# Interface substitutions in an antibody Fv against a DUF2283 protein

The target is a DUF2283 domain-containing protein from Amycolatopsis. The site comprises several strands and their adjoining loops, where charged side chains lie beside small hydrophobic patches.

Target sequence: MNYPRVRWDRSANAASIDLGESSGPRRGLPVEDGDGNVVAVLRFSPEGELVEVELLEADVQLPKIFRD

Starting Fv: VH: EVQLVQSGAEVKKPGESLKISCKGSGYTFTDHWLGWVRQMPGKGLEWMGIIYPYVSVTRYSPSFQGQVTISADKSISTAYLQWSSLKASDTAMYYCARDDPDLDTLAFWGQGTLVTVSS VL: DIQMTQSPSSLSASVGDRVTITCRASQSIDEYLNWYQQKPGKAPKLLIYAASSLQSGVPSRFSGSGSGTDFTLTISSLQPEDFATYYCQQYYSNPLTFGQGTKVEVK

A model of the two together, with the target as the first chain:
Amino acid sequence: MNYPRVRWDRSANAASIDLGESSGPRRGLPVEDGDGNVVAVLRFSPEGELVEVELLEADVQLPKIFRD
Amino acid sequence: EVQLVQSGAEVKKPGESLKISCKGSGYTFTDHWLGWVRQMPGKGLEWMGIIYPYVSVTRYSPSFQGQVTISADKSISTAYLQWSSLKASDTAMYYCARDDPDLDTLAFWGQGTLVTVSS
Amino acid sequence: DIQMTQSPSSLSASVGDRVTITCRASQSIDEYLNWYQQKPGKAPKLLIYAASSLQSGVPSRFSGSGSGTDFTLTISSLQPEDFATYYCQQYYSNPLTFGQGTKVEVK
Repeated sequence: MNYPRVRWDRSANAASIDLGESSGPRRGLPVEDGDGNVVAVLRFSPEGELVEVELLEADVQLPKIFRD
Repeated sequence: EVQLVQSGAEVKKPGESLKISCKGSGYTFTDHWLGWVRQMPGKGLEWMGIIYPYVSVTRYSPSFQGQVTISADKSISTAYLQWSSLKASDTAMYYCARDDPDLDTLAFWGQGTLVTVSS
Repeated sequence: DIQMTQSPSSLSASVGDRVTITCRASQSIDEYLNWYQQKPGKAPKLLIYAASSLQSGVPSRFSGSGSGTDFTLTISSLQPEDFATYYCQQYYSNPLTFGQGTKVEVK
């Protein structure tokens, strides 16, 4: 598996930046903007490694070079 | 297997409130976006909006913003579509559909809920 | 919003006919187009995703082609179970939008 890997779920307008495999259930940490809106979720392995960054508004958040 | 089971048909009068449901099973409910689609009698399909139940983030089509409320109760794996005051023009079939991130599409659909609003 | 226009709105065909349905987007959507089939009283069923990829369990008589703004769904030899309404749907950007539908009726 080649990491990092960008996946774009266009129908949901969401993206994932995969950083590694998880050995078990992942723990999610929501990230809020300054207005309290959840804009991302960080996902950690049981060992505490960051394995995924989810972007919940990909058309704004995903850099242009990954959108094609 | 992945199943989306919707609540039963509704017959309502204008001005009444309504909350219809979509229960997901066969997958981790909080890991997937779930959308709602309207089909008015004899008409085509209209995407209403979508929810990510993990964090209750919703996004609406501009045509439906402020007209309905999409919500979820993750403790019972259920999404909702809700009106505070129904209009006759809300008469339609309503489908829930789960996003499939591998196909980038709404691949799993509920059976539909018919809502009839008439005097 | 990206507008999707299907042609024709309806057609009459016989079993064994080759059926072609077109879909045009108001702007380029690359290949981000689905085709759905819907029978009366039933939920839509995904046939084609990514303009040309056949969904699992869908018969090979269905095919999709196109990119950019112009797309085609083809049924090579119409079967009795293919009388239905067909919708294209773009997923290039939100809001997701559907074509108005094409009803395929028995001749």

All structures and changes in binding described here are computed, not measured. Numbering runs sequentially along each chain. Antibody residues are marked heavy or light, and unmarked residues belong to the target. Each design derives from the baseline, the best design so far.

## The R10 loop and the CDR-H2 contacts

Design 1 combines light E31D, Y32F and Y92L. Light E31 has no steady contact, while both tyrosines rest against R10, light Y92 adding a backbone hydrogen bond. The substitutions are predicted to compromise affinity and are dropped. Light F32 still meets R10, but light L92 only grazes it, so a looser hold on this arginine may be responsible.

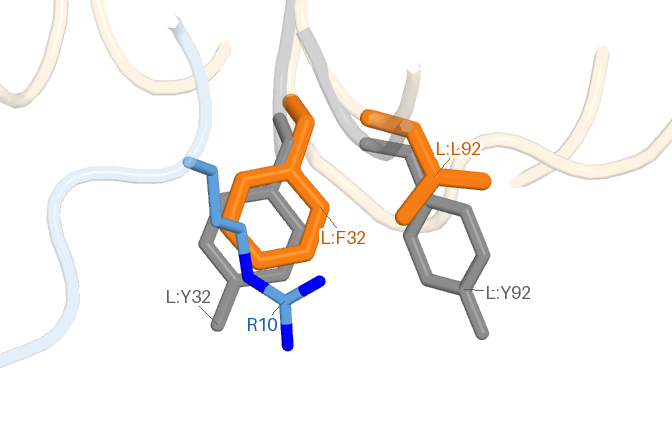
Light Y32F and Y92L beside R10, with old side chains gray, new ones orange and target residues blue. Here and below, any dashes link polar atoms that lie close in one sampled model; some don't hold up in repeat predictions, and the text doesn't count them.

Design 2 pairs heavy V57K with light Y92D, at positions touching V38 and R10, respectively. This form is predicted to perform better than the baseline and replaces it. Heavy K57 hydrogen-bonds to the V38 backbone, lies against L56 and forms a salt bridge with E57. Light D92 pairs with R10, which also gains a hydrogen bond to light Y32. Complementary charge probably helps, although the two contributions cannot be separated.

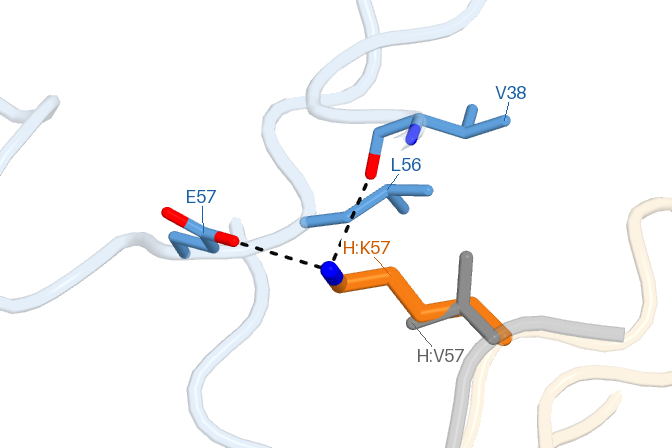
Heavy V57K with V38, L56 and E57.

Design 3 introduces heavy Y52F and K57A and light D92G. Heavy Y52 hydrogen-bonds to R43 and E54, and the other two supply the new salt bridges. The variant is expected to bind far less tightly and is discarded. It cannot be placed reliably on the target, plausibly because three polar anchors disappear together.

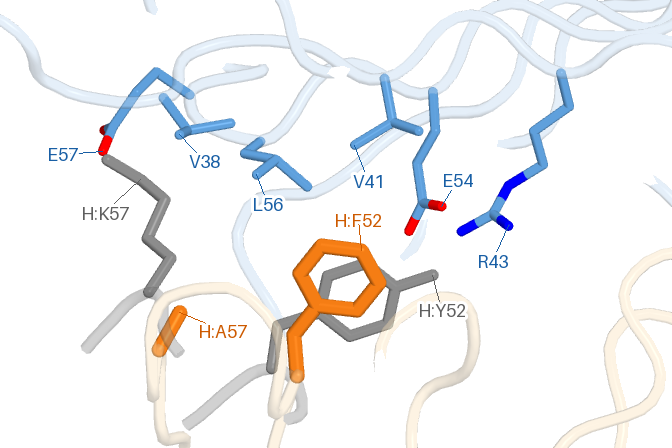
Heavy Y52F and K57A with V38, R43, E54, L56 and E57.

Design 4 carries heavy Y52T, P101G and D104E and light D92R. Heavy Y52 engages R43, E54 and L56, heavy P101 brushes D9, heavy D104 contacts D9 and S11, and light D92 pairs with R10. Predicted affinity is greatly diminished, and the baseline stands. No dependable pose emerges, but an arginine facing R10 would likely turn attraction into repulsion.

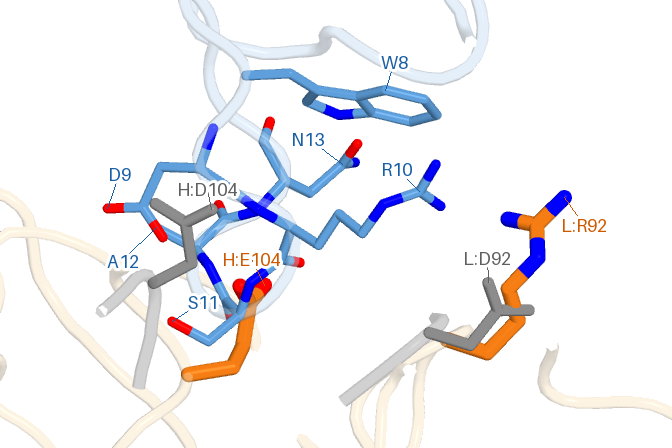
Heavy D104E and light D92R, laid onto the baseline pose, with W8 through N13.

Design 5 makes heavy R59Y and light Y32R. Heavy R59 hydrogen-bonds to the A12 and L56 backbones, and light Y32 to R10. When these substitutions are introduced, modelled binding declines sharply, and neither is kept. Heavy Y59 loses the A12 bond, light R32 puts positive charge beside R10, and three other residues release S11. Repulsion may unsettle the whole loop.

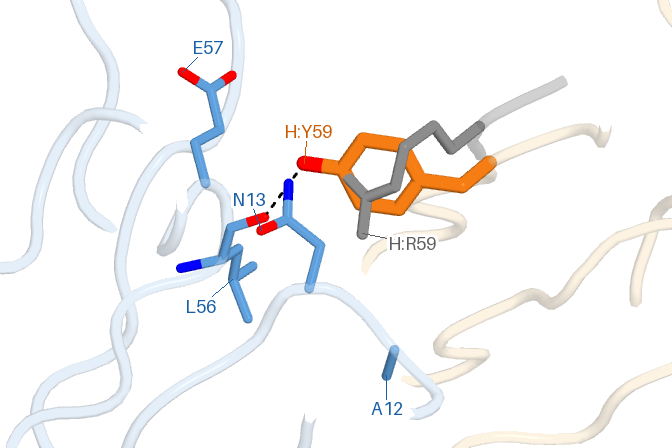
Heavy R59Y with A12, N13, L56 and E57.

## Around S11 and the G28–V41 patch

Design 6 combines heavy Y54E and D104L. The tyrosine bonds to the G28 backbone and covers V41 and R43, while the aspartate sits beside D9 and bonds to S11 through its backbone. The pair compromises predicted affinity and is dropped. Heavy E54 retains only V41, and heavy L104 meets W8 and D9 without the S11 bond. New salt bridges from heavy D31 to R26 and R43 apparently do not compensate.

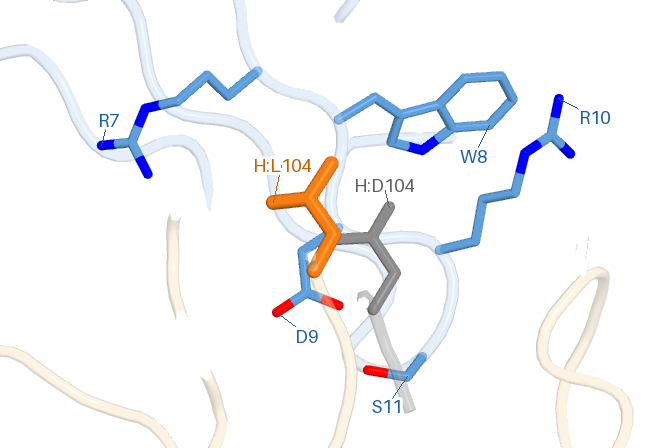
Heavy D104L with R7 through S11.

Design 7 carries heavy I50L, K57D and D104G and light Y91T. Heavy I50 touches A12, heavy K57 pairs with E57, and the other two contact S11. This form is computed to perform far worse than the baseline, which stays. Its placement is uncertain, though an aspartate facing E57 is a likely liability.

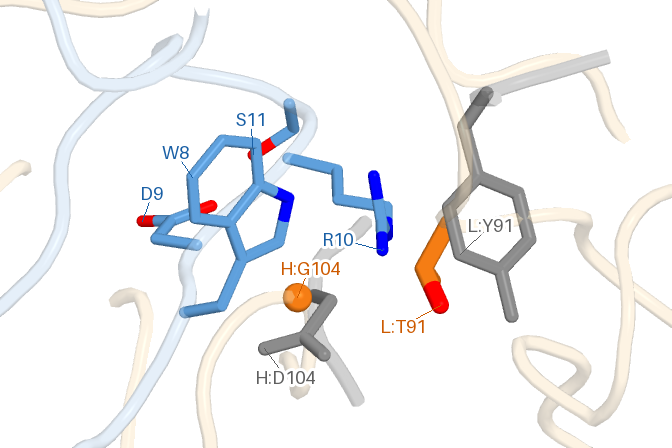
Heavy D104G and light Y91T with W8 through S11.

Design 8 introduces heavy I50T, Y52P and D99Q and light L96M. Heavy I50 meets A12, heavy Y52 bonds to R43 and E54, and heavy D99 and light L96 contact S11. The variant is expected to bind much less tightly and is set aside. There is no trustworthy pose to explain this, although proline could distort CDR-H2.

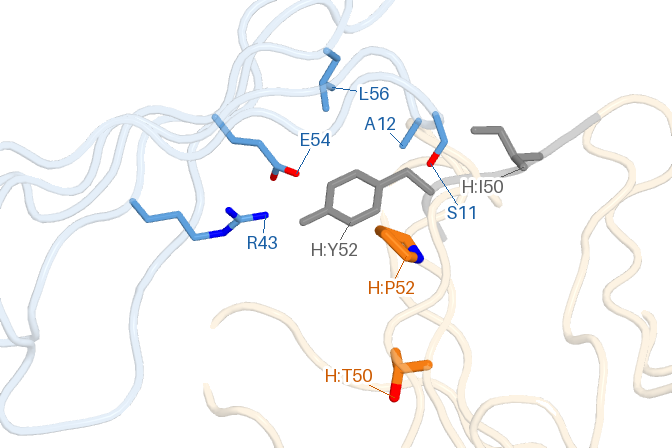
Heavy Y52P and I50T with S11, A12, R43, E54 and L56.

Design 9 makes heavy I50Y and D104E and light L96Y, enlarging residues that touch D9, S11 and A12. Predicted affinity is greatly diminished, so the baseline is unchanged. The tyrosines maintain contact with A12 and S11, but heavy E104 shifts to W8, and both it and light N94 lose their S11 bonds. Despite added contacts elsewhere, the loop may be crowded.

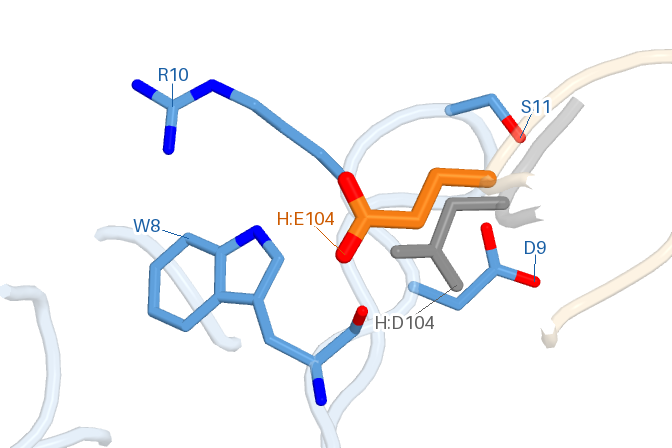
Heavy D104E with W8 through S11.

Design 10 combines heavy Y54F and D99L with light N94L. Heavy Y54 hydrogen-bonds to G28 and the other two to S11, with heavy D99 close to the like-charged D9. With these substitutions, predicted binding improves, and all three enter the baseline. Heavy F54 lies across G28, P30 and V41, heavy L99 skims the loop, and light L94 rests on S11. Heavy D31 gains salt bridges to R26 and R43. Nonpolar packing and reduced repulsion near D9 may outweigh the lost hydrogen bonds.

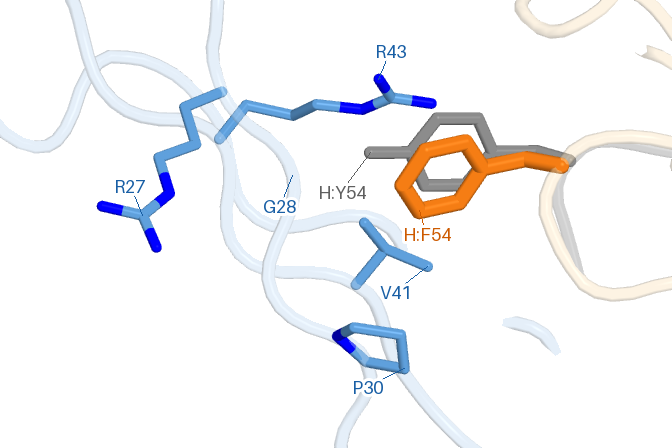
Heavy Y54F with G28, P30, V41 and R43.

Design 11 carries heavy F54Y and L99I and light Y91Q and L94Y. Heavy F54 covers the G28 patch, light L94 contacts S11, and the other two lightly touch that serine. The set severely compromises predicted affinity and is dropped. Heavy Y54 regains its G28 bond and heavy I99 meets S11, while light Q91 and Y94 only brush the loop. These modest contact changes do not explain so large a loss.

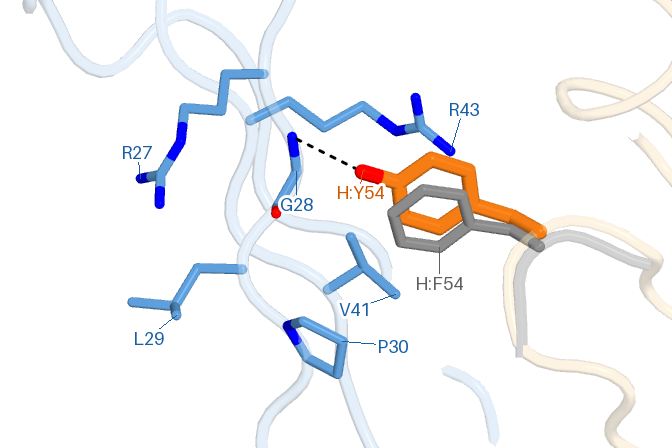
Heavy F54Y with G28, P30, V41 and R43.

Design 12 introduces heavy F54L and P101L and light L96F. The original residues respectively cover the G28 patch, graze R7 and D9, and touch S11. This form is predicted to perform far worse and is not kept. Heavy L54 reaches only V41. Light F96 stays on S11, but heavy D104 loses its backbone bond there and light L94 its packing. Reduced coverage and a displaced loop are both plausible causes.

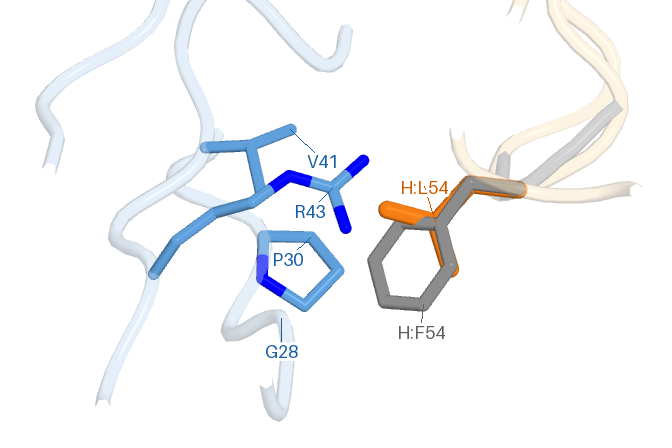
Heavy F54L with G28, P30, V41 and R43.

## The charged strands and neighbouring loops

Design 13 makes heavy D31A, F54Y and V55T. Heavy D31 pairs with R26 and R43, while heavy F54 and V55 together cover G28, P30, V38 and V41. The variant is expected to bind far less tightly, leaving the baseline in place. Its pose is unresolved, but removing the acid and adding hydroxyls over a nonpolar patch could both contribute.

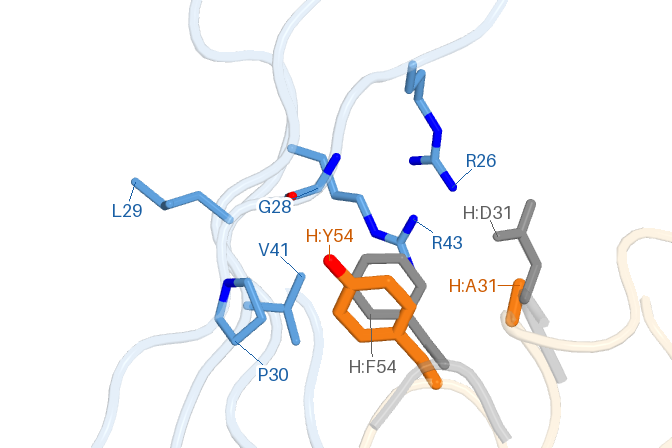
Heavy F54Y and D31A, laid onto the baseline pose, with R26, G28, P30, V41 and R43.

Design 14 combines heavy L34I, Y52H, P101K and D102E. Heavy L34 and D102 lack steady contacts, heavy Y52 bonds to R43 and E54, and heavy P101 grazes R7 and D9. Predicted affinity is improved, and this becomes the baseline. Heavy K101 forms salt bridges with E52 and E54 and a backbone bond to R7, while heavy E102 pairs with R5. Heavy H52 keeps E54 and L56, and heavy I34 makes no steady contact. The new charge pairs probably outweigh the lysine's proximity to R26 and R43.

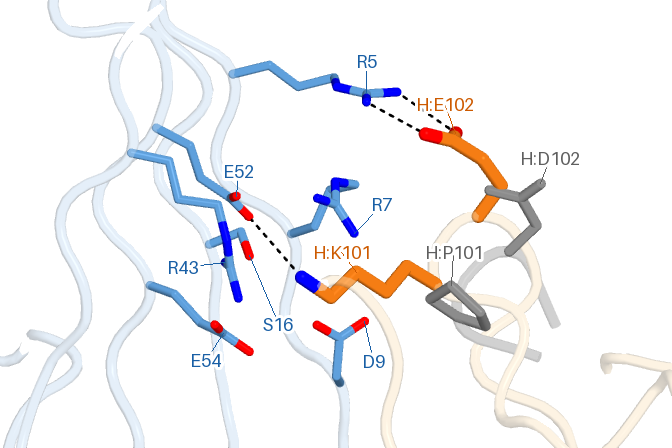
Heavy P101K and D102E with R5, R7, R43, E52 and E54.

Design 15 carries heavy R59K, K101G and D104E and light L94K. Heavy R59 contacts A12, N13, L56 and E57, heavy K101 bridges E52 and E54, heavy D104 bonds to R10 and S11, and light L94 touches S11. Modelled binding declines steeply, and the baseline stands. Heavy K59 preserves similar contacts, but heavy G101 loses the salt bridges, heavy E104 loses much of the loop bonding, and light K94 leaves S11. Any of these losses could matter.

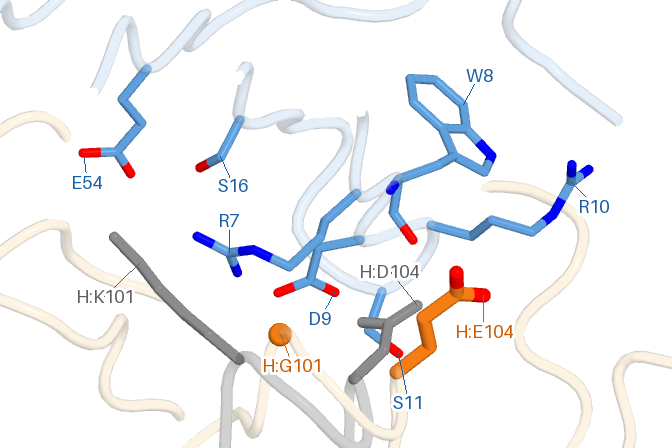
Heavy D104E and K101G with R7 through S11 and E54.

Design 16 pairs heavy T30Y with heavy R59H. The threonine's backbone bonds to R43, and the arginine spans A12, N13, L56 and E57. The pair compromises predicted affinity and is dropped. Heavy Y30 merely brushes R26 and R43, and heavy H59 keeps only the A12 bond, suggesting that histidine is too short to link both loops.

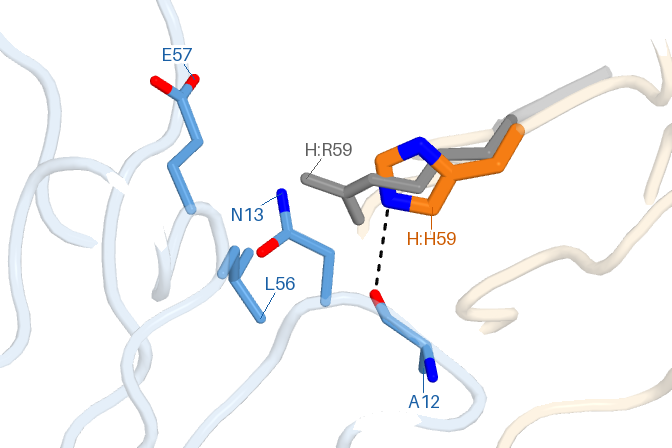
Heavy R59H with A12, N13, L56 and E57.

Design 17 makes heavy D31G and D104E, changing the partner of R26 and R43 and a partner of R10 and S11. This form is computed to perform far worse than the baseline, which is retained. Heavy G31 forms no salt bridges, and heavy E104 lies against W8 and D9, holding S11 only through its own backbone. The longer acid appears to fit poorly, though its effect is not isolated.

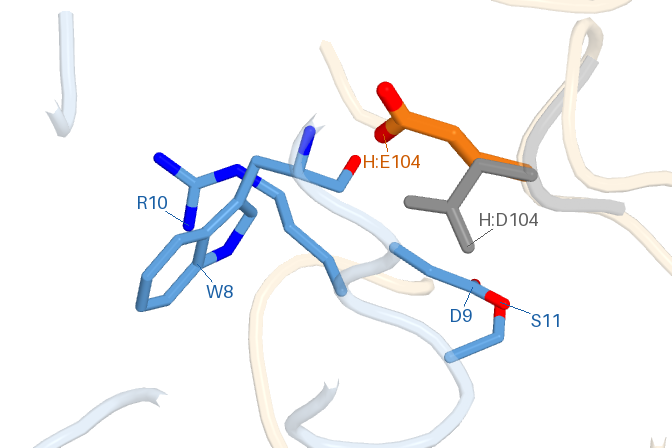
Heavy D104E with W8, D9, R10 and S11.

Design 18 introduces heavy W33L, R59F and E102D and light L94T. Heavy W33 rests on A12 and A14, heavy R59 links the A12 and L56 loops, heavy E102 pairs with R5, and light L94 touches S11. The variant is expected to bind much less tightly and is discarded. No reliable complex is obtained, so lost packing and charge pairing remain conjectures.

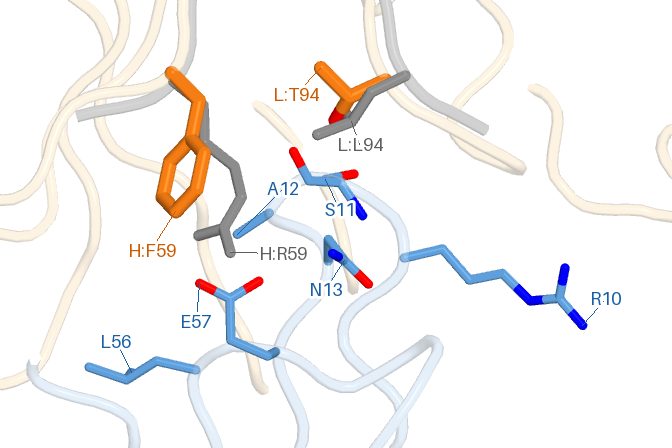
Heavy R59F and light L94T, laid onto the baseline pose, with S11, A12, N13, L56 and E57.

## The whole interface

Design 14 is the best overall and is predicted to bind far better than the starting Fv. It carries heavy L34I, Y52H, Y54F, V57K, D99L, P101K and D102E, and light Y92D and N94L.

Final Fv: VH: EVQLVQSGAEVKKPGESLKISCKGSGYTFTDHWIGWVRQMPGKGLEWMGIIHPFVSKTRYSPSFQGQVTISADKSISTAYLQWSSLKASDTAMYYCARLDKELDTLAFWGQGTLVTVSS VL: DIQMTQSPSSLSASVGDRVTITCRASQSIDEYLNWYQQKPGKAPKLLIYAASSLQSGVPSRFSGSGSGTDFTLTISSLQPEDFATYYCQQYDSLPLTFGQGTKVEVK

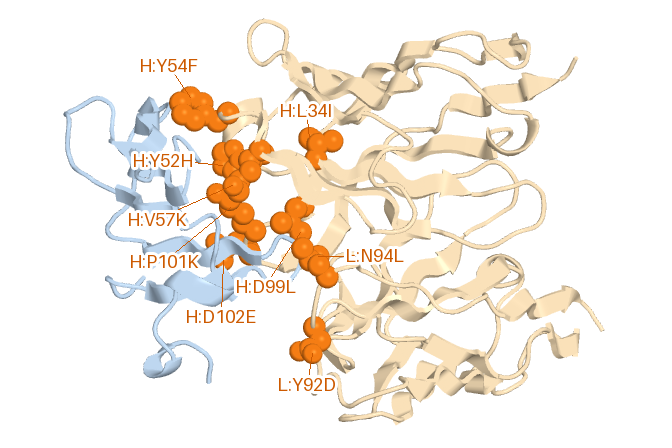
The final complex, with the target pale blue, the binder pale orange and side chains that differ from the start as orange spheres.

Because substitutions always occur in groups, preferences at single positions are inferences. The predictions favor matched charges: acids at heavy 31 for R26 and R43, heavy 102 for R5 and light 92 for R10, with lysines at heavy 57 for E57 and heavy 101 for E52 and E54. They also favor phenylalanine at heavy 54 over G28, P30 and V41, tryptophan at heavy 33 over A12 and A14, and leucines at heavy 99, light 94 and light 96 around S11. The preferred hydrogen-bonding residues are histidine at heavy 52, arginine at heavy 59, aspartate at heavy 104 and tyrosine at light 32.

The predictions disfavor designs that place positive charge beside R10 or negative charge beside E57, strip away salt bridges, add aromatic bulk around S11, remove the ring at heavy 54, or replace heavy D104, even with glutamate.